Interviewer: The target is a Peptidase A2 domain-containing protein from a Chloroflexota bacterium, possibly just one domain of it: MTRRFSGRLSRGGLRPHPELDQVGRPMINLVVASGQRRGQVSFMIDTGADFTIVAPRRTRELFGTEIDYGAVLPSRRLPIAGIGPGTVDTIIQRVGLLMTDDDGAVFRLSQTMLFAVPRTGAAGHWRVPSVLGRDVLRRFELRLSYDPPTVSLILND

The starting antibody Fv, numbered sequentially along each chain, is: VH: QVQLVQSGAEVKKPGSSVKVSCKASGYTSTRYLSNWVRQAPGQGLEWMGRINPNFGTTDYNGKFKGRVTITADKSTSTAYMELSSLRSEDTAVYYCARLELDSGNIFYWGQGTLVTVSS VL: DIVMTQTPLSLPVTPGEPASISCRSSKSLLYKNEITELYWYLQKPGQSPQLLIYQVSNRFSGVPDRFSGSGSGTDFTLKISRVEAEDVGVYYCAQLENKPLTFGGGTKVEIK

Backbone model:
């Protein structure tokens, strides 16, 4: 059985220079479920990323703003460099990724991934979208086209 | 939240056709299925079919085979259902129902359109 | 076609008492790695259907916690822990798993 999970190419999110934002970023909406909590997250599909990371605003929406990073077990914490200046604290969490195919069937994938911790008052906040990395993408055939502009994840099961 | 507004009630003669529109407003996504469901007076709900506007693909309930045509205009966020060769038993309230694929398959319903078929 | 059979067809209740509605599918709705698309709707007199429960057991936004859904495979149940006057109407289960999408015949809940 072949399942198609269509995304979109989205412009206008990366720079103040619209002349440089001429192509769309491949985006896909998934639902992240953890226990009784669930929320829709727009992910940028990024074949250059090793790990899937939920941006701080979406982490806050899913888990609230009172995450005490220091109270999380050390084995569940990971500081990440390379996303702007300094490091970004993340929490490692096993979640369900709920994916609705183009025919309306909801596929569930169990996935351990990173959640960026919201920071109070910090300048240089993470402003990029949540990232869907190779840890998830390796499960699918990725089809990306700019003529016509389409992106989809394909699952044969 | 998506709001669905349907065209007004219609009175039709047997053998004619009716075309009901359903316009979405408010927040809308690009990934949805537009469904049509009818309810005859005092009866239950009956799924007629649907369209995926992004691909133009349709699925129809075989009970209506050949009489139902469902279309969509993405530029206006409007779906249409046309039922041909009307009979008196087609008298019903016709609902559009939008299934938002990215928000976990939750249907949003229009207000309904009464179609009365009488001589 | 998957037939959805609801029982009872009519359910007179005393306010404050619990109510339970059964929905049975003619074919299992349990599929590997898929969420079961079993929904519950309430249609109040003169209104469009409104969503109560999606995907077997999840309450839709704004639905009181006195409503709960459960079940798996072919057997599903909607429970109302304490019926209120505003809960009157016709309840429908629906399977959105297979085409054609099908609804149960309805359960009319009334205050007796």
């Amino acid at each position: 059985m072949t399942r198609r999970f269509s995304g979109r190419l989205s412009r206008g999110g990366l720079r103040p220079h619209p002349e440089l934002d001429q192509v769309g970023r491949p985006m896909i909406n998934l639902v992240v479920a953890s226990g009784q909590r669930r929320g829709q997250v727009s992910f940028m599909i990024d074949t250059g990323a090793d790990f899937t990371i939920v941006a701080p605003r979406r982490t806050r929406e899913l888990f609230g703003t009172e995450i005490d990073y220091g109270a999380v077990l050390p084995s569940r914490r990971l500081p990440i460099a390379g996303i702007g200046p300094g490091t970004v604290d993340t929490i490692i969490q096993r979640v369900g990724l709920l994916m609705t195919d183009d025919d309306g069937a909801v596929f569930r994938l169990s996935q351990t991934m990173l959640f960026a911790v919201p920071r109070t008052g910090a300048a240089g906040h993470w402003r990029v979208p949540s990232v869907l990395g190779r840890d998830v993408l390796r499960r699918f055939e990725l089809r990306l086209s700019y003529d016509p502009p389409t992106v989809s994840l394909i699952l044969n099961d | 939240q998506v709001q669905l507004v349907q065209s007004g009630a219609e009175v039709k003669k047997p053998g004619s056709s009716v075309k009901v529109s359903c316009k979405a407003s408010g927040y809308t996504s690009t990934r949805y299925l537009s469904n049509w469901v009818r309810q005859a007076p005092g009866q239950g709900l009956e799924w007629m079919g649907r369209i995926n506007p992004n691909f133009g693909t349709t699925d129809y309930n075989g009970k209506f085979k050949g009489r139902v045509t469902i279309t969509a205009d993405k530029s206006t966020s409007t779906a249409y259902m046309e039922l041909s060769s009307l009979r008196s038993e087609d008298t019903a309230v016709y609902y559009c129902a939008r299934l938002e694929l990215d928000s976990g398959n939750i249907f949003y319903w229009g207000q309904g359109t009464l179609v009365t078929v009488s001589s | 076609d998957i037939v959805m059979t609801q029982t009872p067809l009519s359910l007179p209740v005393t306010p404050g008492e619990p109510a339970s509605i059964s929905c049975r599918s003619s074919k299992s709705l349990l599929y590997k790695n898929e969420i079961t698309e079993l929904y519950w709707y309430l249609q109040k007199p003169g209104q469009s259907p409104q969503l109560l429960i999606y995907q077997v057991s999840n309450r839709f936004s704004g639905v009181p916690d006195r409503f709960s859904g459960s079940g798996s495979g072919t057997d599903f149940t909607l429970k109302i822990s304490r019926v209120e006057a505003e809960d009157v109407g016709v309840y429908y289960c629906a399977q959105l798993e297979n085409k054609p999408l099908t609804f149960g015949g309805g359960t009319k809940v009334e205050i007796k």

All structures and effects on binding here come from computation, not experiment.

The first round is light-chain N58V, where Asn58 only grazes target Arg38. Would it be expected to raise or lower binding?

Designer: Raise it, most likely. Val58 packs against Arg38, whose side-chain carbons probably suit a nonpolar neighbour. This becomes the current lead.

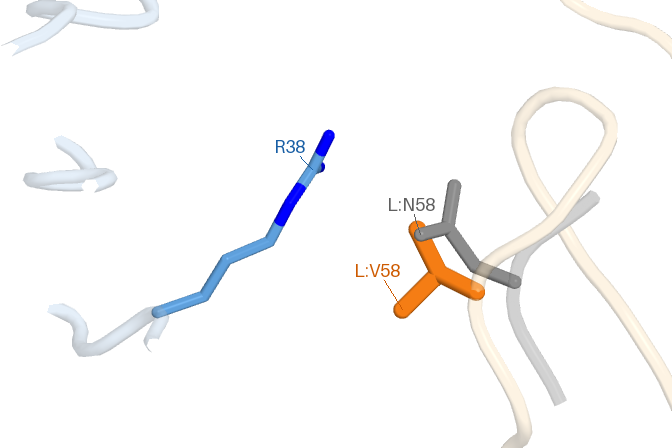
Light-chain N58V beside target Arg38, with the old side chain gray, the new one orange and target residues blue. The close-ups each come from a single predicted structure, whose polar contacts are dashed; a bond that most other predictions lack is treated as absent in the text.

Interviewer: Next come light-chain I35V and E37Q. Ile35 packs against target Leu98, Val106 and Arg108 and shares a backbone hydrogen bond with Val106, which Glu37 also touches. Is this an improvement?

Designer: Yes, a predicted improvement, and both carry forward. Val35 gives up only the Leu98 contact, and Gln37 still touches Val106. Removing a charge beside that nonpolar residue may help, but neither substitution can be credited separately.

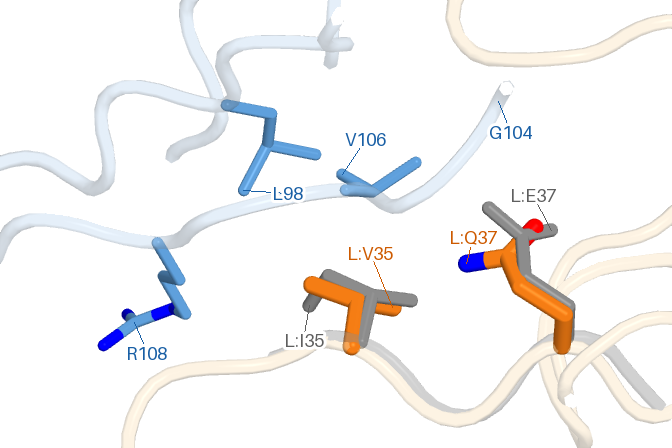
Light-chain I35V and E37Q with target Leu98, Gly104, Val106 and Arg108.

Interviewer: Now heavy-chain D102F with light-chain N33P. Asp102 hydrogen-bonds to target Asn29, while Asn33 touches target Phe107 and pairs backbones with Arg108. In what direction, if any, would predicted binding move?

Designer: Sharply downward, in the prediction. The antibody shifts, and Phe102 merely brushes target Asn29 and Gln40. Pro33 sits against target Gly96, Arg108 and Leu109, keeping a hydrogen bond to Arg108. Phenylalanine lacks a polar tip and proline a backbone NH, so either could be responsible.

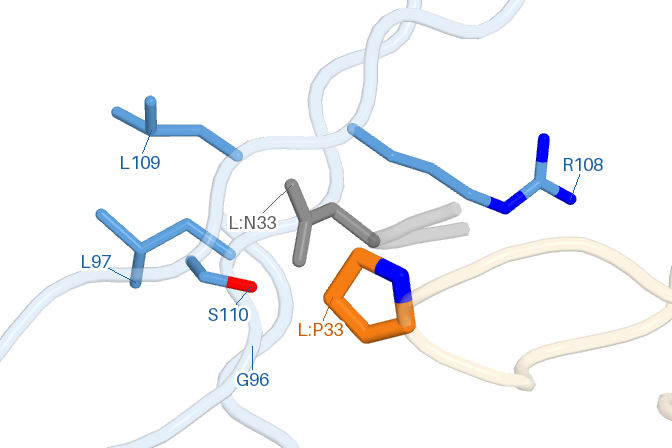
Light-chain N33P near target Gly96, Arg108 and Leu109, with the old binder laid onto the new pose.

Interviewer: Heavy-chain Arg50 hydrogen-bonds to the backbone of target Asp103. What happens with R50D?

Designer: Predicted binding falls a long way. Asp50 finds no lasting contact, the pose moves, and the light chain loses packing against target Arg3, Phe107 and Arg108. A negative charge probably sits badly facing the target's acidic Asp102–Asp103 loop.

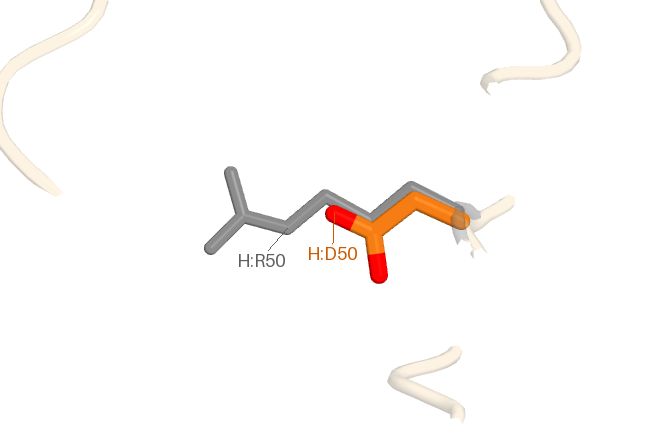
Heavy-chain R50D, with the old binder laid onto the new pose and no target residue close enough to draw.

Interviewer: Consider heavy-chain R31N and L101F. Arg31 forms a salt bridge with target Asp102 and hydrogen-bonds to the backbones of Ser6, Thr100 and Asp101. Leu101 packs against target Thr100 and Asp102, and its backbone bonds to Thr100. Is binding expected to be stronger or weaker?

Designer: Much weaker, most likely. No reliable pose emerges, so the new contacts are unknown. I suspect asparagine cannot replace arginine's reach and charge, though the pair doesn't isolate that.

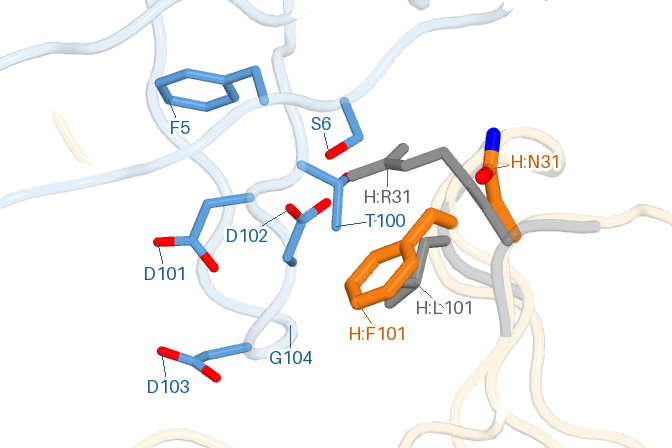
Heavy-chain R31N and L101F laid onto the earlier pose, near target Ser6, Thr100, Asp101 and Asp102.

Interviewer: Does heavy-chain D102T, replacing the aspartate bonded to target Asn29, improve on the current lead?

Designer: No, it is a predicted regression. Thr102 touches target Asn29 and Gln40, and its backbone bonds to Thr100, but the Asn29 hydrogen bond is gone. That bond may be worth more than the new contacts.

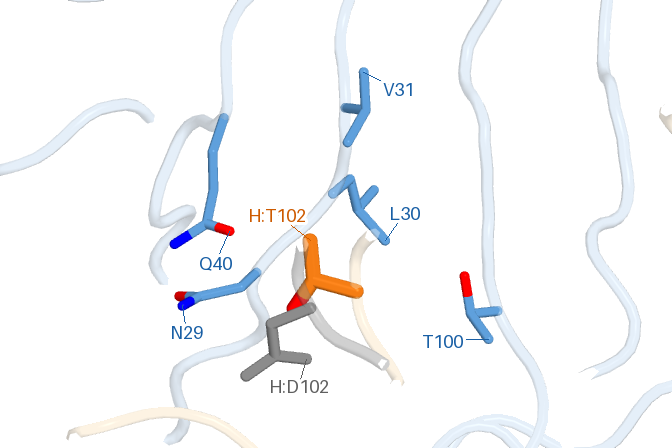
Heavy-chain D102T with target Asn29, Gln40 and Thr100.

Interviewer: Where would heavy-chain L101M move modelled binding, given that Leu101 rests on target Thr100 and Asp102?

Designer: It is predicted to stay about level, and the current lead stands. Met101 keeps the same packing and backbone hydrogen bond, so a similar nonpolar side chain apparently does the same job.

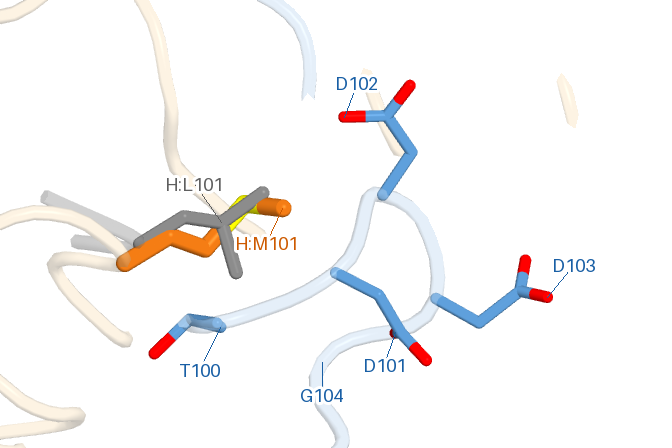
Heavy-chain L101M beside target Thr100 through Gly104.

Interviewer: Heavy-chain Arg31 holds target Asp102 and the nearby backbone, and light-chain Glu34 forms a salt bridge with target Arg3. What happens with heavy-chain R31Q plus light-chain E34D?

Designer: Binding is expected to drop steeply. Asp34 keeps its salt bridge, whereas Gln31 only touches target Ser6. Losing arginine's network is the likelier cause, although both substitutions could contribute.

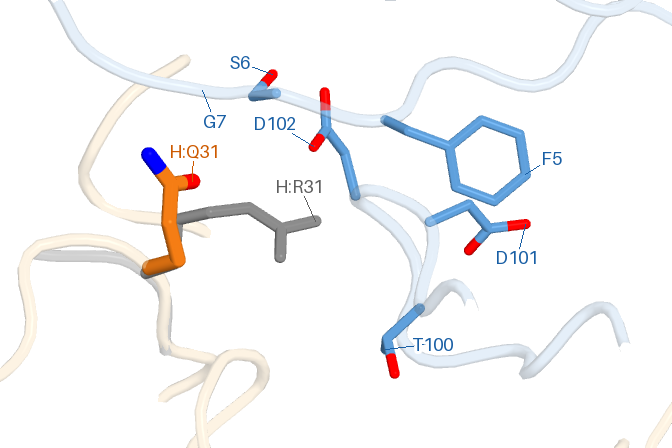
Heavy-chain R31Q near target Ser6, Thr100, Asp101 and Asp102.

Interviewer: Heavy-chain D102F alone replaces target Asn29's hydrogen-bond partner. Would it be expected to raise or lower binding?

Designer: It is predicted to lower it greatly. The ring packs against target Asn29 and Gln40 but cannot hydrogen-bond to them, and bulk seems unsuited to this polar spot. This could account for the earlier loss without light-chain N33P.

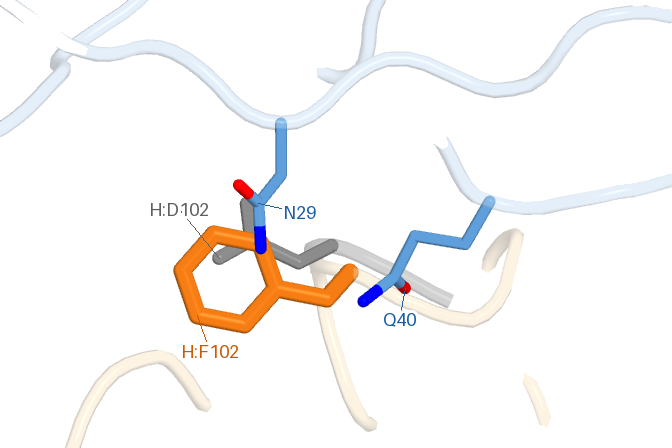
Heavy-chain D102F with target Asn29 and Gln40.

Interviewer: Next are heavy-chain F55Y and light-chain E34R. Phe55 lies against target Arg4 and Asp102, and Glu34 pairs with target Arg3. Any improvement?

Designer: No, predicted binding is neither better nor worse, so neither is kept. Tyr55 adds hydrogen bonds to target Ser6 and Asp102. Arg34 touches target Phe107 but brings a like charge near Arg3. The effects might cancel, or both might be small.

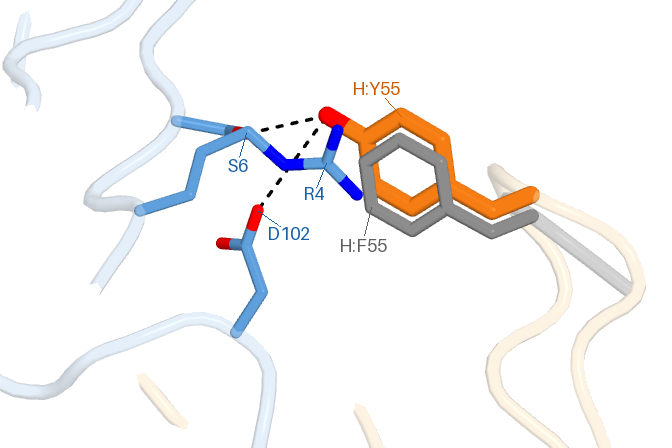
Heavy-chain F55Y with target Arg4, Ser6 and Asp102.

Interviewer: Neither heavy-chain Leu99 nor light-chain Pro100 has a persistent target contact. Which way would heavy-chain L99I with light-chain P100T move computed binding?

Designer: Upward, by prediction, and this becomes the current lead. Neither new residue holds a target contact, but light-chain Lys99 now packs against target Asp103. The loops may settle differently, though the contacts don't show which substitution helps.

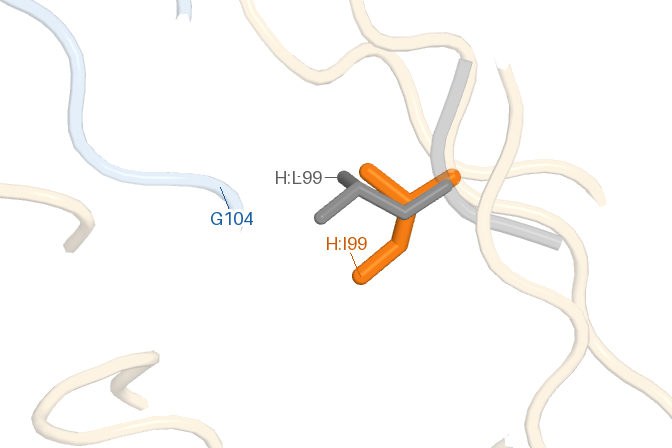
Heavy-chain L99I near target Gly104.

Interviewer: Light-chain Tyr54, in the framework, just skims target Arg38. What happens with Y54W?

Designer: Predicted binding stays put, and so does the current lead. Trp54 packs against Arg38, but heavy-chain Leu101 loses contact with target Asp102. The larger ring seems to bring no net benefit.

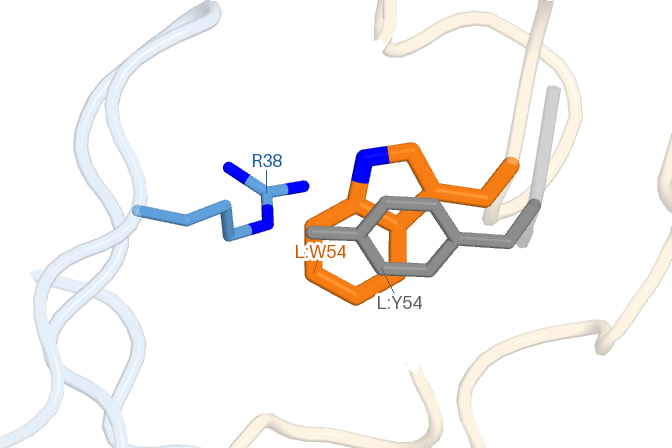
Light-chain Y54W beside target Arg38.

Interviewer: Take heavy-chain N52L and L101F. Asn52 hydrogen-bonds to the backbone of target Asp102, and Leu101 packs on that residue and Thr100. Would binding be expected to rise or fall?

Designer: Probably neither, so the pair is set aside. Leu52 loses the hydrogen bond, as does heavy-chain Arg50 with target Asp103. Phe101 keeps leucine's contacts and extends to target Asp103 and Gly104, perhaps compensating. The ring can fit here, which casts more suspicion on heavy-chain R31N for the earlier loss.

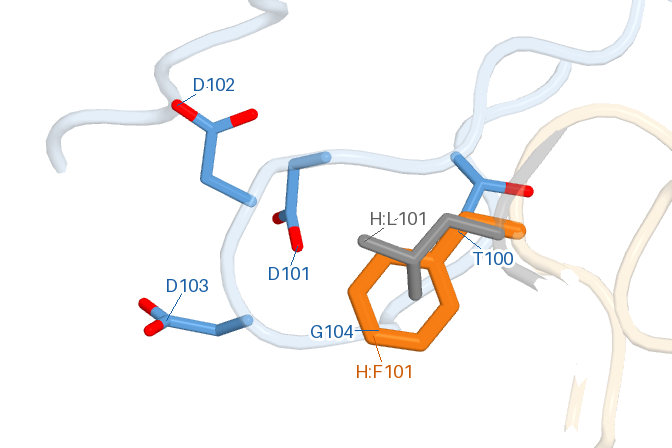
Heavy-chain L101F beside target Thr100 through Gly104.

Interviewer: Heavy-chain Asp102 bonds to target Asn29, and heavy-chain Asn105 to the backbone of target Gly104. Is D102F with N105Q an improvement?

Designer: No, a predicted regression. Gln105 keeps its bond and adds packing against target Val106, while Phe102 again touches Asn29 and Gln40 without hydrogen bonding. The loss is milder than with D102F alone, but the current lead has changed since, so Gln105 may not be the reason.

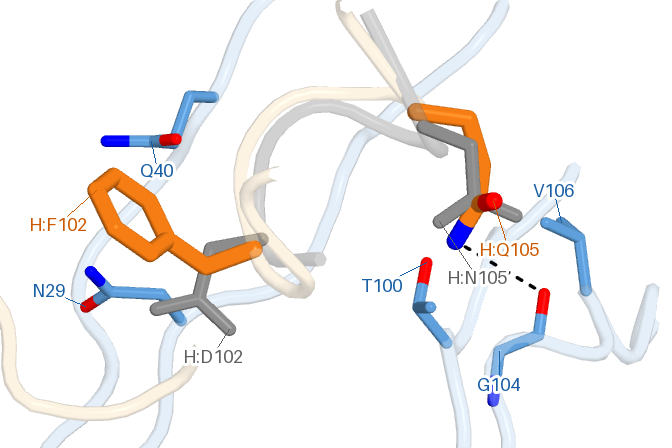
Heavy-chain D102F and N105Q with target Asn29, Gln40, Gly104 and Val106.

Interviewer: Where would heavy-chain F55Y alone, at the ring touching target Arg4 and Asp102, take modelled binding?

Designer: It is predicted to hold steady, leaving the current lead in place. Tyr55 hydrogen-bonds to target Ser6 and Asp102 but loses the Arg4 packing, perhaps an even trade. That suggests light-chain E34R also cost little earlier.

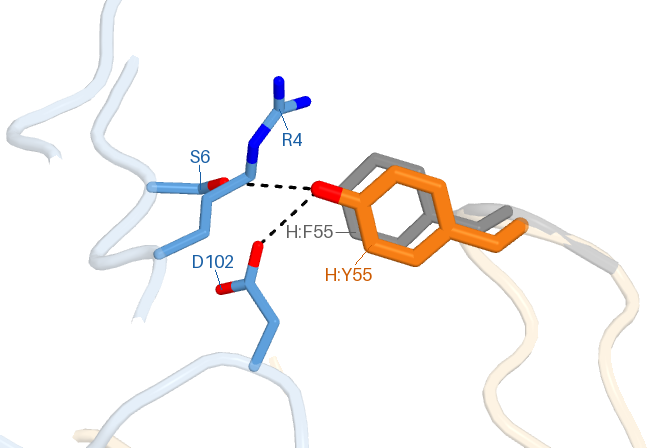
Heavy-chain F55Y with target Arg4, Ser6 and Asp102.

Interviewer: What happens with heavy-chain L101K and D102E? Leu101 rests on target Thr100 and Asp102, and the heavy-chain aspartate bonds to target Asn29.

Designer: Computed binding goes far down. Glu102 keeps the Asn29 bond and Lys101 forms a salt bridge with target Asp102, but heavy-chain Arg31 loses its own bridge there and its bond to target Thr100. Lysine may compete with arginine, though glutamate's extra length could also matter.

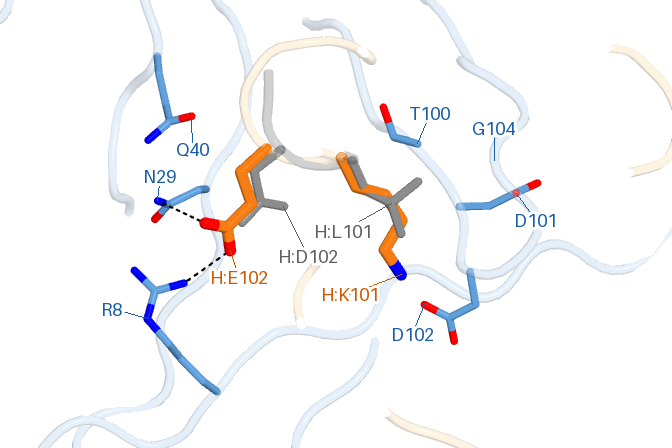
Heavy-chain L101K and D102E with target Asn29, Gln40, Thr100 and Asp102.

Interviewer: Which design comes out best, and what does this target want?

Designer: The best carries heavy-chain L99I and light-chain I35V, E37Q, N58V and P100T. It has a confidently modelled interface and is predicted to bind far better than the start: VH: QVQLVQSGAEVKKPGSSVKVSCKASGYTSTRYLSNWVRQAPGQGLEWMGRINPNFGTTDYNGKFKGRVTITADKSTSTAYMELSSLRSEDTAVYYCARIELDSGNIFYWGQGTLVTVSS VL: DIVMTQTPLSLPVTPGEPASISCRSSKSLLYKNEVTQLYWYLQKPGQSPQLLIYQVSVRFSGVPDRFSGSGSGTDFTLKISRVEAEDVGVYYCAQLENKTLTFGGGTKVEIK

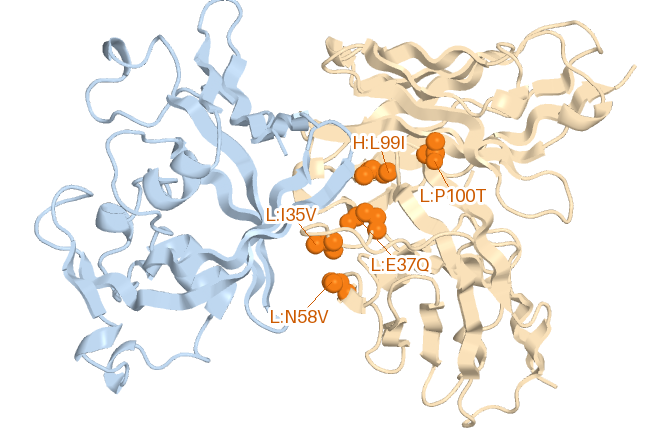
The final complex, with the target pale blue, the binder pale orange and side chains that differ from the start as orange spheres.

The predictions favor heavy-chain arginines at 31 and 50, facing the target's acidic Asp102–Asp103 loop, and a short, polar aspartate at heavy-chain 102 for target Asn29. Heavy-chain 101 suits a nonpolar side chain against target Thr100, and heavy-chain 55 accepts phenylalanine or tyrosine.

On the light chain, they favor Val58 against target Arg38, and Val35 with neutral Gln37 beside target Val106, keeping the backbone pairing at light-chain 33 and 35. The salt bridge from light-chain Glu34 looks dispensable, while heavy-chain Ile99 and light-chain Thr100 seem to help indirectly as a pair.

On the heavy chain, the predictions argue against an acid at 50, phenylalanine or threonine at 102 and, less certainly, a shorter neutral residue at 31 or Lys101 together with Glu102.